# Nanobody design against an HTH hxlR-type domain-containing protein from Bacteroidota

Target: MATRKSDTVSKQTILALRDAIELLSGKWKFCILNHLRTNGVMRFKDLQEHAKGISPKVLSKELQELEDNLLITRTVNSTKPITVSYSLTEHALESYPVLESLIEFGQKHRDKIKDK

Starting nanobody (the binder, numbered sequentially): QVQLVESGGGLVQVGGSLRLSCVVSGSVSKLELLGWYRQAPGKRREMVADILRSGYAFYAGSVKGRFTISRDNAKKTSYLQMNNVKPEDTGVYYCRLFNPDVYWGQGTQVTVSS

In silico complex, binder last:
């Protein structure tokens, strides 16, 4: 039985949505990406200070996942002592419109709840 | 070594139009986001518009439909076309470059008079 295109969401659309949600989900990923967009290149301790309440173990895991998904670049600097810096990739910058839309909706939602 | 120079600010009547320009000098990379932010007296600096290298643009809700950001990659220039301006648009407008470090211009005053 054929389904009308206008009445259903395609399987490919649903899978794309799920991939984006899984890629960007979690307590800390948007926070980390937003700090890198706002502040530029950051070292591990800078990110930890900005993402208040994150443990080093959790931050390390989140950064590894972001790097594995091509959202950040990890650079080992030839400084004394050696430092490690993190920066956004071009792929991560493409997620910026998504982040801003989520913030906008979140603000509207908070305003609506305050008016109840 | 990267410098951002804004121009085009000034006095504009309510309902009028104004065009801001920002010229970026120095080395730039593929990973650049250009934007316009503003700060009204007594308020925090807020995003007005951002535009990706691809030309994809988005806006604060308060300016959507009235302001347009554009860029000329060859001239290393971004533009903010401000139409139908309101008194609430008064403030200092700052050009911003992300690359992946962050750079700001000195700002240009926009004053909307009734």
């Amino acid at each position: 039985m054929a389904t009308r295109k206008s009445d259903t969401v395609s399987k490919q659309t649903i899978l794309a949505l799920r991939d984006a949600i899984e890629l960007l989900s979690g307590k800390w990923k948007f926070c980390i990406l937003n700090h890198l967009r706002t502040n530029g290149v950051m070292r591990f301790k800078d990110l930890q200070e900005h993402a208040k309440g994150i443990s080093p173990k959790v931050l390390s895991k989140e950064l590894q996942e972001l790097e594995d998904n091509l959202l950040i670049t990890r650079t080992v600097n030839s400084t004394k002592p050696i430092t490690v810096s993190y920066s956004l990739t071009e792929h991560a910058l493409e997620s910026y419109p998504v982040l801003e839309s989520l913030i906008e909706f979140g603000q509207k939602h908070r305003d609506k709840i305050k008016d109840k | 070594q990267v410098q951002l120079v804004e121009s085009g600010g000034g006095l504009v009547q309510v309902g009028g139009s104004l065009r801001l320009s920002c010229v970026v000098s120095g080395s730039v990379s593929k990973l650049e986001l250009l934007g316009w932010y503003r700060q009204a007296p007594g308020k925090r600096r807020e995003m007005v518009a951002d535009i990706l290298r691809s030309g994809y643009a988005f806006y604060a809700g308060s300016v959507k439909g009235r302001f347009t950001i554009s860029r000329d990659n060859a001239k290393k220039t971004s533009y903010l076309q401000m139409n139908n301006v309101k008194p609430e648009d008064t403030g200092v407008y700052y050009c911003r470059l992300f690359n992946p470090d962050v750079y700001w211009g000195q700002g240009t005053q926009v004053t909307v008079s009734s």

All structures here are computed, and so is every verdict on whether a mutation helps, hurts or leaves binding unchanged; nothing is measured.

Round 1. The binder takes methionine in place of Leu31, tryptophan in place of Tyr56, asparagine in place of Asp101 and serine in place of Val102. It is predicted to bind far worse than the starting design. Originally, Tyr56 in CDR2 rests on target Pro97 and Val102 in CDR3 on target Asn39, while the other two contribute little contact. The variant cannot be placed reliably, and no single mutation can be blamed.

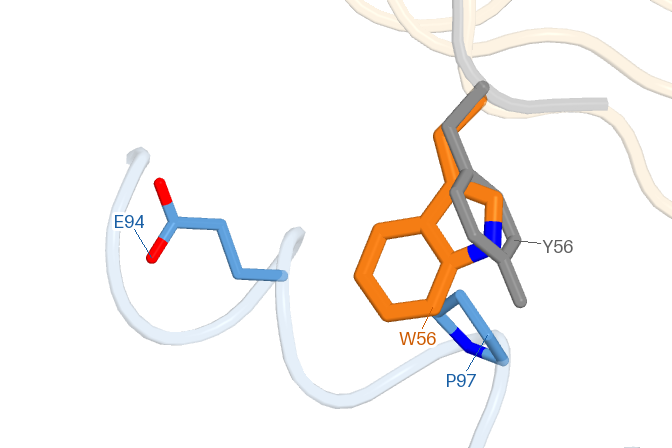
Tryptophan in place of Tyr56 near target Glu94 and Pro97, with the old side chain gray, the new one orange and target residues blue. Here and below, any dashes link polar atoms that lie close in one sampled model; some don't hold up in repeat predictions, and the text doesn't count them.

Round 2. With proline in place of Phe58 and lysine in place of Pro100, predicted affinity increases greatly. In CDR2, Pro58 keeps the phenylalanine's contacts with target Tyr96 and Glu100 but leaves Pro97. Binder Leu52 and Tyr56 now reach target Tyr96, so the smaller residue may let the loop settle against this helix. In CDR3, Lys100 only grazes target Ser87, where the proline packed. The credit cannot be divided, and both mutations carry forward.

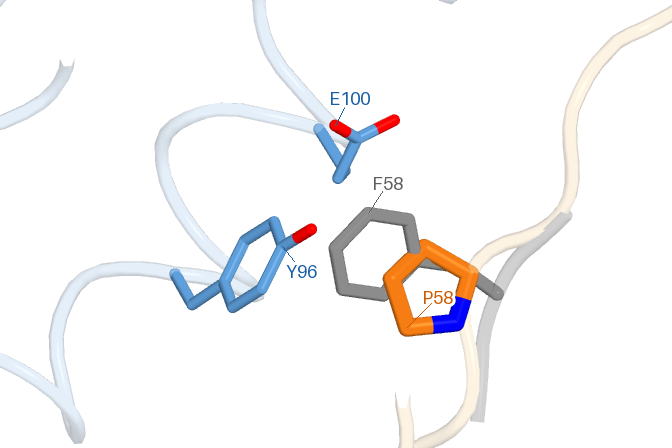
Proline in place of Phe58, with target Tyr96 and Glu100.

Round 3. Histidine in place of Arg53 and glutamate in place of Phe98 make the modelled interaction much weaker, leaving no dependable pose. Arg53 in CDR2 had formed a salt bridge with target Glu90, and Phe98 in CDR3 had lain against target Arg37, Leu88 and Leu93. Losing the charge pair or putting an acid beside leucines could each be costly.

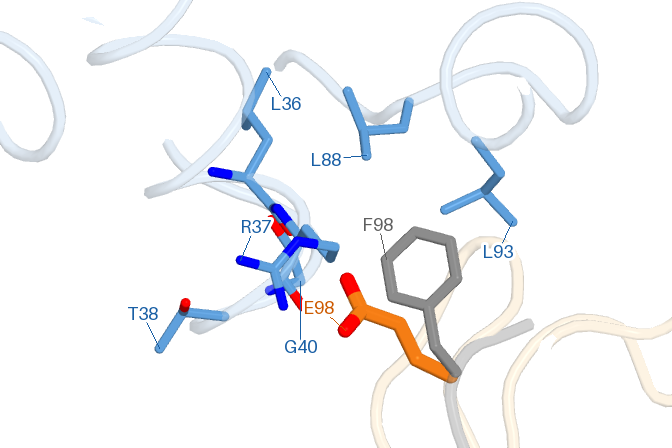
Glutamate in place of Phe98, with target Arg37, Leu88 and Leu93.

Round 4. Leucine in place of Asp50 and phenylalanine in place of Arg96 are together predicted to be strongly deleterious. In the best design so far, Asp50 in CDR2 pairs with target Arg37 and hydrogen-bonds to target Tyr96, while binder Arg96 in CDR3 bonds to the backbone of target Arg37 and Thr38. Neither hydrophobic replacement can make those bonds, which may be why no clear pose emerges.

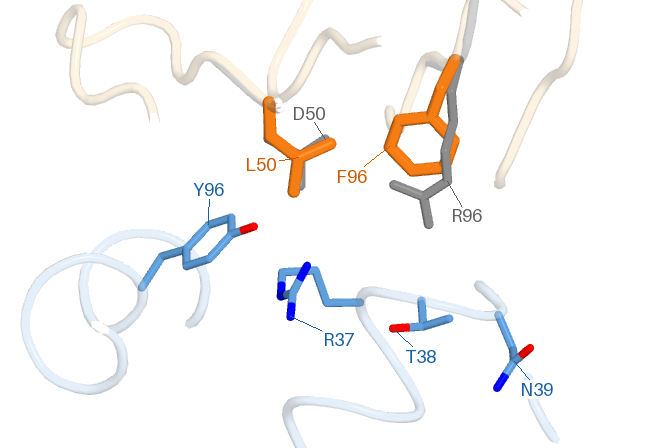
Leucine in place of Asp50 and phenylalanine in place of Arg96, with target Arg37, Thr38 and Tyr96.

Round 5. Tyrosine in place of Leu33 leaves the binder far less likely to bind, by the model. This CDR1 leucine nestles among target Arg37, Leu93 and Tyr96. The variant's placement is uncertain, but a rigid aromatic ring is plausibly too bulky for that space.

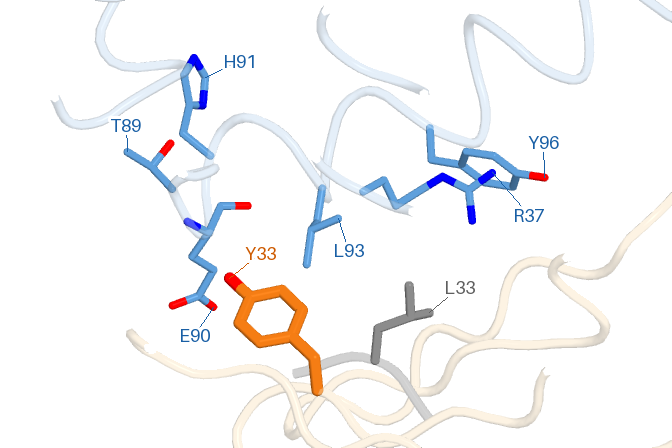
Tyrosine in place of Leu33, with target Arg37, Leu93 and Tyr96.

Round 6. With arginine in place of Leu33, predicted affinity drops sharply, again without a reliable pose. A long, positive side chain would replace the leucine's hydrophobic packing right beside target Arg37, so charge may compound the problem of size.

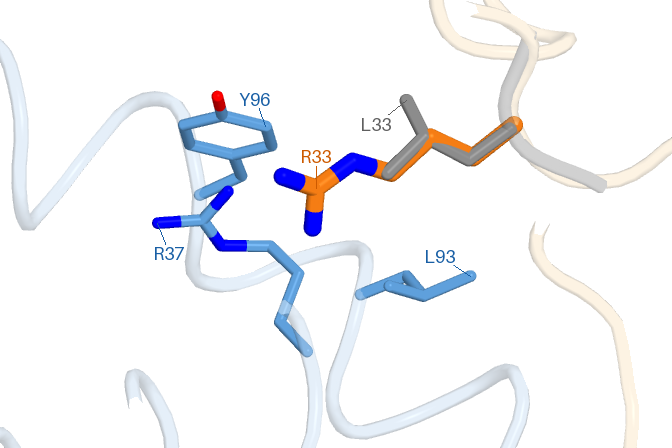
Arginine in place of Leu33, with target Arg37, Leu93 and Tyr96.

Round 7. CDR3 receives histidine in place of Asp101 and threonine in place of Val102, and is predicted to bind much worse. The aspartate's hydrogen bond to the backbone of target Val41 disappears, and the threonine only brushes target Asn39, where the valine packed. Binder Arg96 also loses its bond to target Thr38, and Phe98 its contact with target Arg37, suggesting that the whole loop loosens.

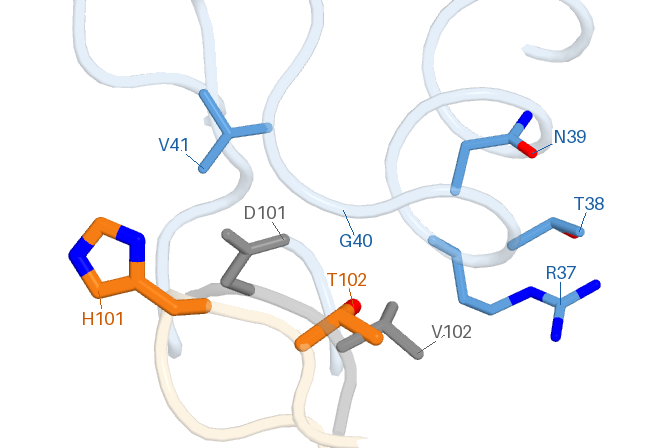
Histidine in place of Asp101 and threonine in place of Val102, with target Asn39, Gly40 and Val41.

Round 8. The modelled interaction gets far weaker with asparagine in place of Asp50 and serine in place of Tyr56. Asparagine lacks the charge that paired with target Arg37, and serine is too small to cover target Tyr96, Pro97 and Glu100 as the ring did. With no trustworthy pose, either or both could be responsible.

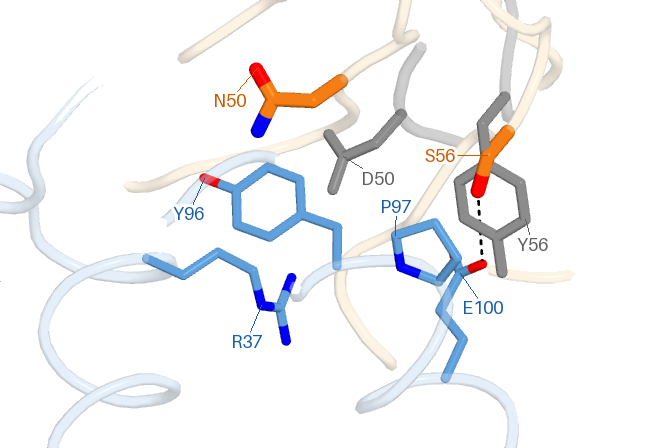
Asparagine in place of Asp50 and serine in place of Tyr56, with target Arg37, Tyr96, Pro97 and Glu100.

Round 9. Tryptophan in place of Glu32 is predicted to be beneficial. The CDR1 glutamate sat close to the like-charged target Glu90. Tryptophan removes that repulsion, keeps the packing on target Glu90 and Leu93, and extends it to Thr89. These gains apparently outweigh the loss of binder Lys30's salt bridge to target Glu90, and Trp32 is kept.

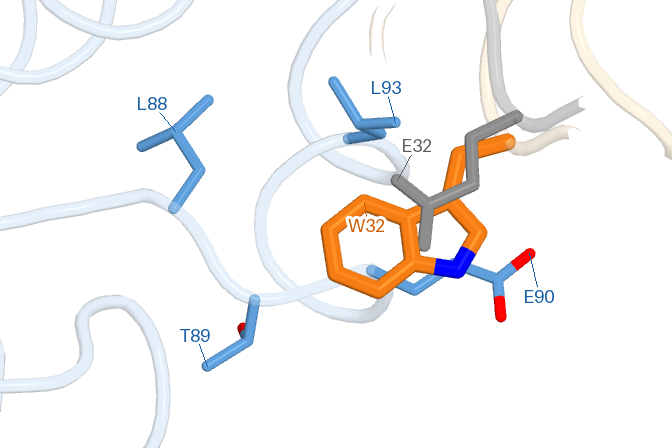
Tryptophan in place of Glu32, with target Thr89, Glu90 and Leu93.

Round 10. This variant has tyrosine in place of Trp32, leucine in place of Phe98, glutamine in place of Asn99 and proline in place of Asp101. Predicted affinity decreases steeply, and the pose is unresolved. The mutations shrink the side chains meeting target Leu93 and remove the group that bonds to target Val41; Asn99 had no lasting contact. Their separate effects are unknown.

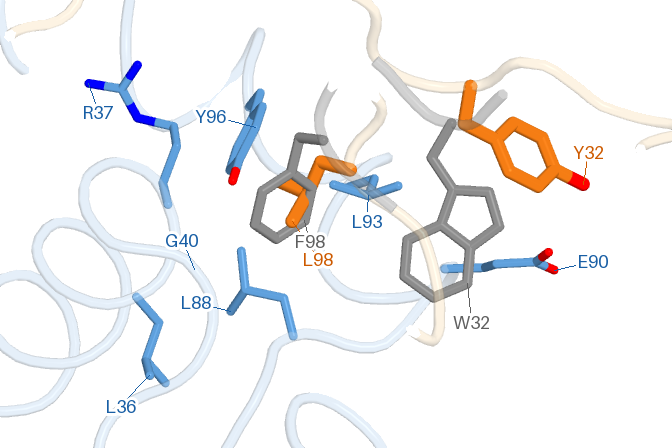
Tyrosine in place of Trp32 and leucine in place of Phe98, with target Arg37, Leu88, Glu90 and Leu93.

Round 11. Isoleucine in place of Tyr56 is predicted to be neutral. It holds on to target Pro97 but not Tyr96, while binder Leu33 gains contact with target Leu93 and framework Lys64 pairs with target Glu104. An aromatic ring seems dispensable here if some hydrophobic bulk remains. The best design so far keeps Tyr56.

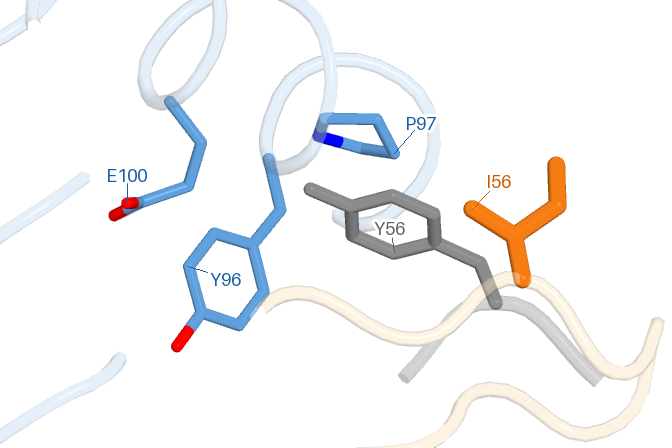
Isoleucine in place of Tyr56, with target Tyr96 and Pro97.

Round 12. With isoleucine in place of Leu33, predicted affinity hardly changes. It touches target Arg37 and Tyr96 as leucine does, and picks up target Leu93 as binder Leu52 lets go of it. Unlike tyrosine or arginine, an aliphatic residue of the same size appears to fit. Leu33 stays.

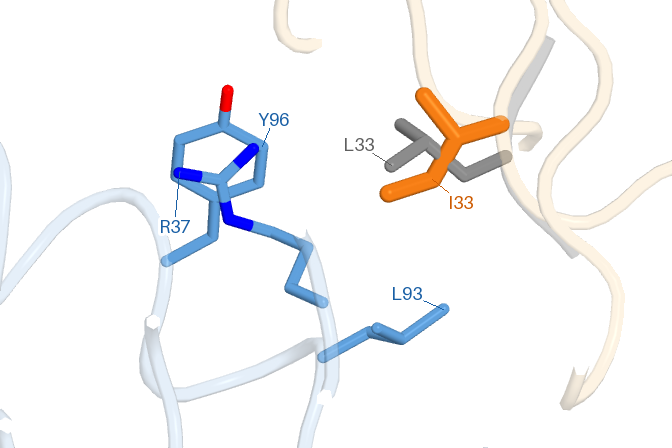
Isoleucine in place of Leu33, with target Arg37, Leu93 and Tyr96.

Round 13. Glutamate in place of Asp50, isoleucine in place of Leu52, asparagine in place of Lys100 and isoleucine in place of Asp101 give a design predicted to bind worse. Glu50 adds a salt bridge to target Arg37, and Asn100 a hydrogen bond to target Ser87. However, Ile52 no longer reaches target Tyr96, Ile101 loses the bond and most contact with target Val41, and Val102 leaves target Asn39. The new polar bonds seem not to repay these losses.

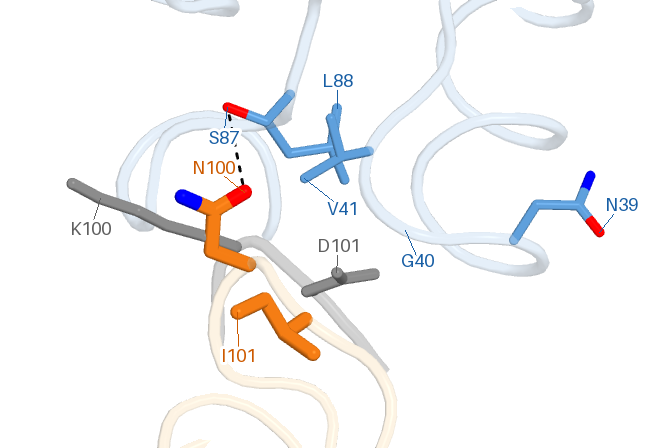
Asparagine in place of Lys100 and isoleucine in place of Asp101, with target Val41 and Ser87.

Round 14. Threonine in place of Trp32 weakens the modelled interaction. It still meets target Glu90 and Leu93 but falls short of Thr89, and binder Phe98 slips off target Leu36. Salt bridges return at binder Lys30 and Asp50, yet apparently cannot replace the large ring's coverage.

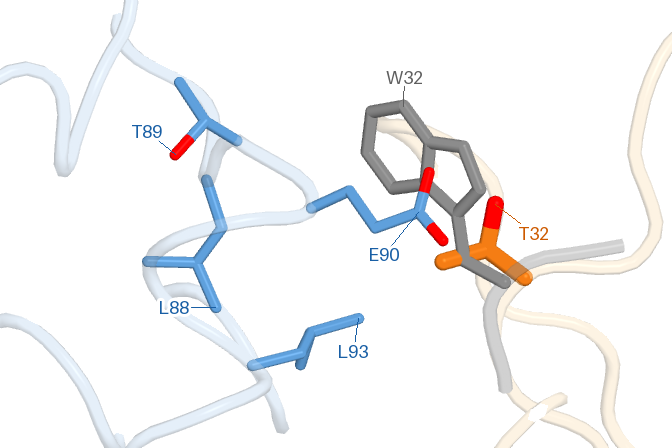
Threonine in place of Trp32, with target Thr89, Glu90 and Leu93.

Round 15. With tryptophan in place of Tyr56, leucine in place of Phe98, glycine in place of Lys100 and proline in place of Asp101, the binder is predicted to bind better. Trp56 adds target Glu100 to the tyrosine's contacts with Tyr96 and Pro97. Leu98 retains only target Arg37, Gly100 stays peripheral, and Pro101 packs on target Val41 without the hydrogen bond. Broader packing by CDR2 and a reshaped CDR3 might explain the gain, though the contacts do not settle it. Trp56, Leu98 and Pro101 all appeared in earlier losing combinations, so context evidently matters. All four mutations carry forward.

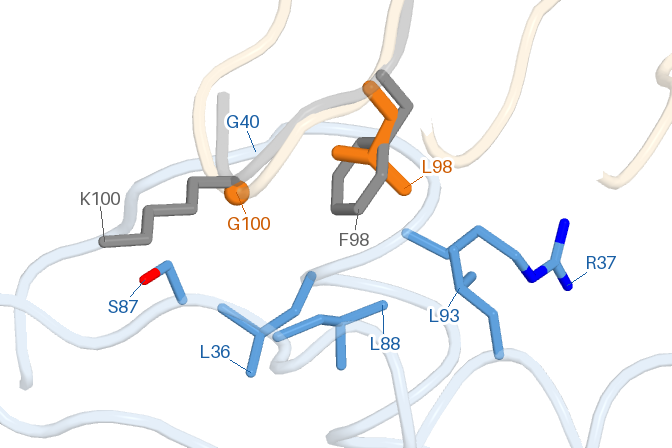
Leucine in place of Phe98 and glycine in place of Lys100, with target Arg37, Gly40, Ser87 and Leu88.

Round 16. Phenylalanine in place of both Leu33 and Leu52 is predicted to be highly deleterious. Phe33 keeps the leucine's partners and Phe52 trades target Leu93 for Tyr96, but the binder shifts. Despite new contacts elsewhere, Asp50 loses its hold on target Tyr96 and Trp32 leaves target Thr89. The rings probably crowd the interface, in keeping with the result for tyrosine at position 33.

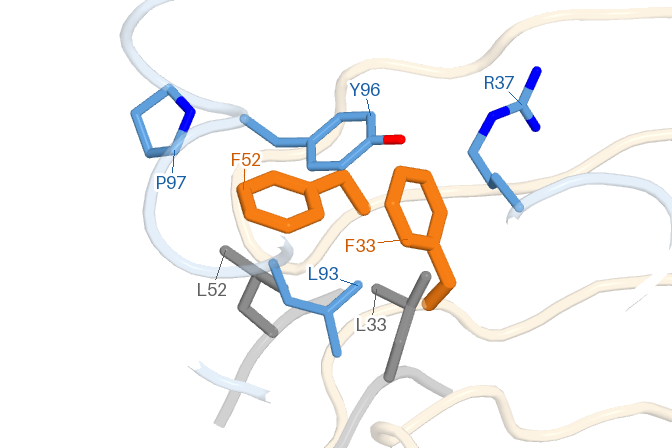
Phenylalanine in place of Leu33 and Leu52, with target Arg37, Leu93, Tyr96 and Pro97.

Round 17. Asparagine in place of Trp32 lowers predicted affinity. Like threonine, it contacts target Glu90 and Leu93 but misses Thr89. Tryptophan's advantage thus seems to involve its broad surface, beyond simply being uncharged.

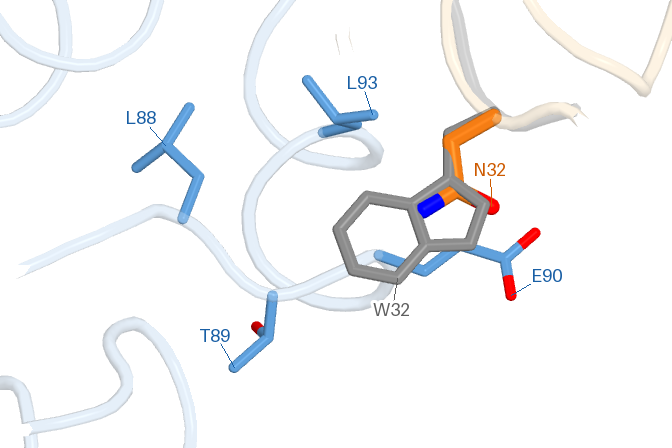
Asparagine in place of Trp32, with target Thr89, Glu90 and Leu93.

Round 18. By the model, lysine in place of Pro58 makes binding much less likely. The proline sits on target Tyr96 and Glu100, whereas the lysine lies against target Arg37 and hydrogen-bonds to Thr38. Giving up compact packing and approaching another positive charge probably cost more than that bond returns.

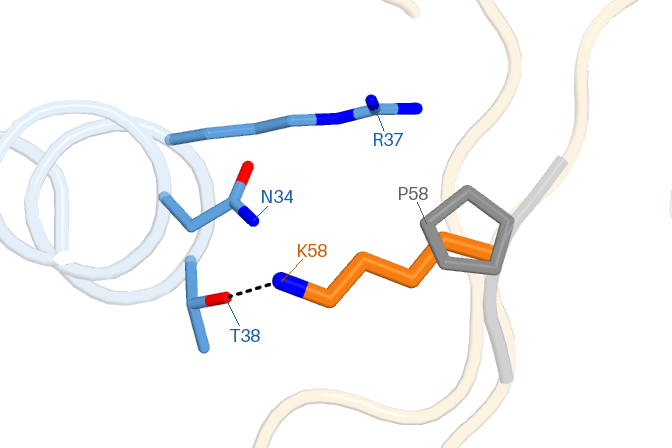
Lysine in place of Pro58, with target Arg37 and Thr38.

Round 19. Glutamate in place of Asp50 leaves the modelled interaction about as strong as before. Both acids pack on target Tyr96 and hydrogen-bond to it, so the extra length appears to be tolerated. Asp50 is retained.

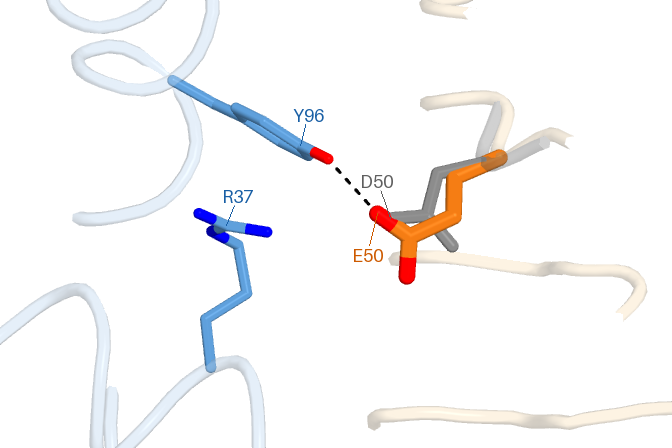
Glutamate in place of Asp50, with target Arg37 and Tyr96.

The best design overall comes from round 15. It carries Trp32, Trp56, Pro58, Leu98, Gly100 and Pro101, has a confidently modelled interface, and is predicted to bind far better than the starting nanobody.

Final sequence: QVQLVESGGGLVQVGGSLRLSCVVSGSVSKLWLLGWYRQAPGKRREMVADILRSGWAPYAGSVKGRFTISRDNAKKTSYLQMNNVKPEDTGVYYCRLLNGPVYWGQGTQVTVSS

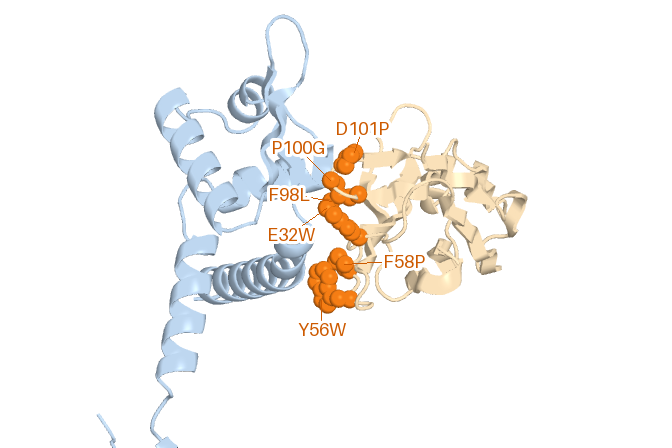
The whole final complex, with the target pale blue, the binder pale orange and side chains that differ from the start as orange spheres.

Against this target, the predictions favor close, mostly hydrophobic packing along the helical surface formed by target Glu90, Leu93, Tyr96, Pro97 and Glu100. On the binder, that means tryptophan at 32, leucine or isoleucine at 33, leucine at 52, a sizeable hydrophobic residue at 56 and a compact proline at 58. The favored designs also keep an acid at 50 for target Tyr96, Arg53 for target Glu90, and Arg96 for the backbone of target Arg37 and Thr38, although these were only removed alongside other mutations. In CDR3, Leu98, Gly100 and Pro101 are supported as a set with Trp56, and Val102 is worth keeping beside target Gly40.

The predictions argue against aromatic or positively charged residues at 33, acidic or small polar residues at 32, and lysine at 58. They also discourage trading well-fitted packing for an extra salt bridge or hydrogen bond.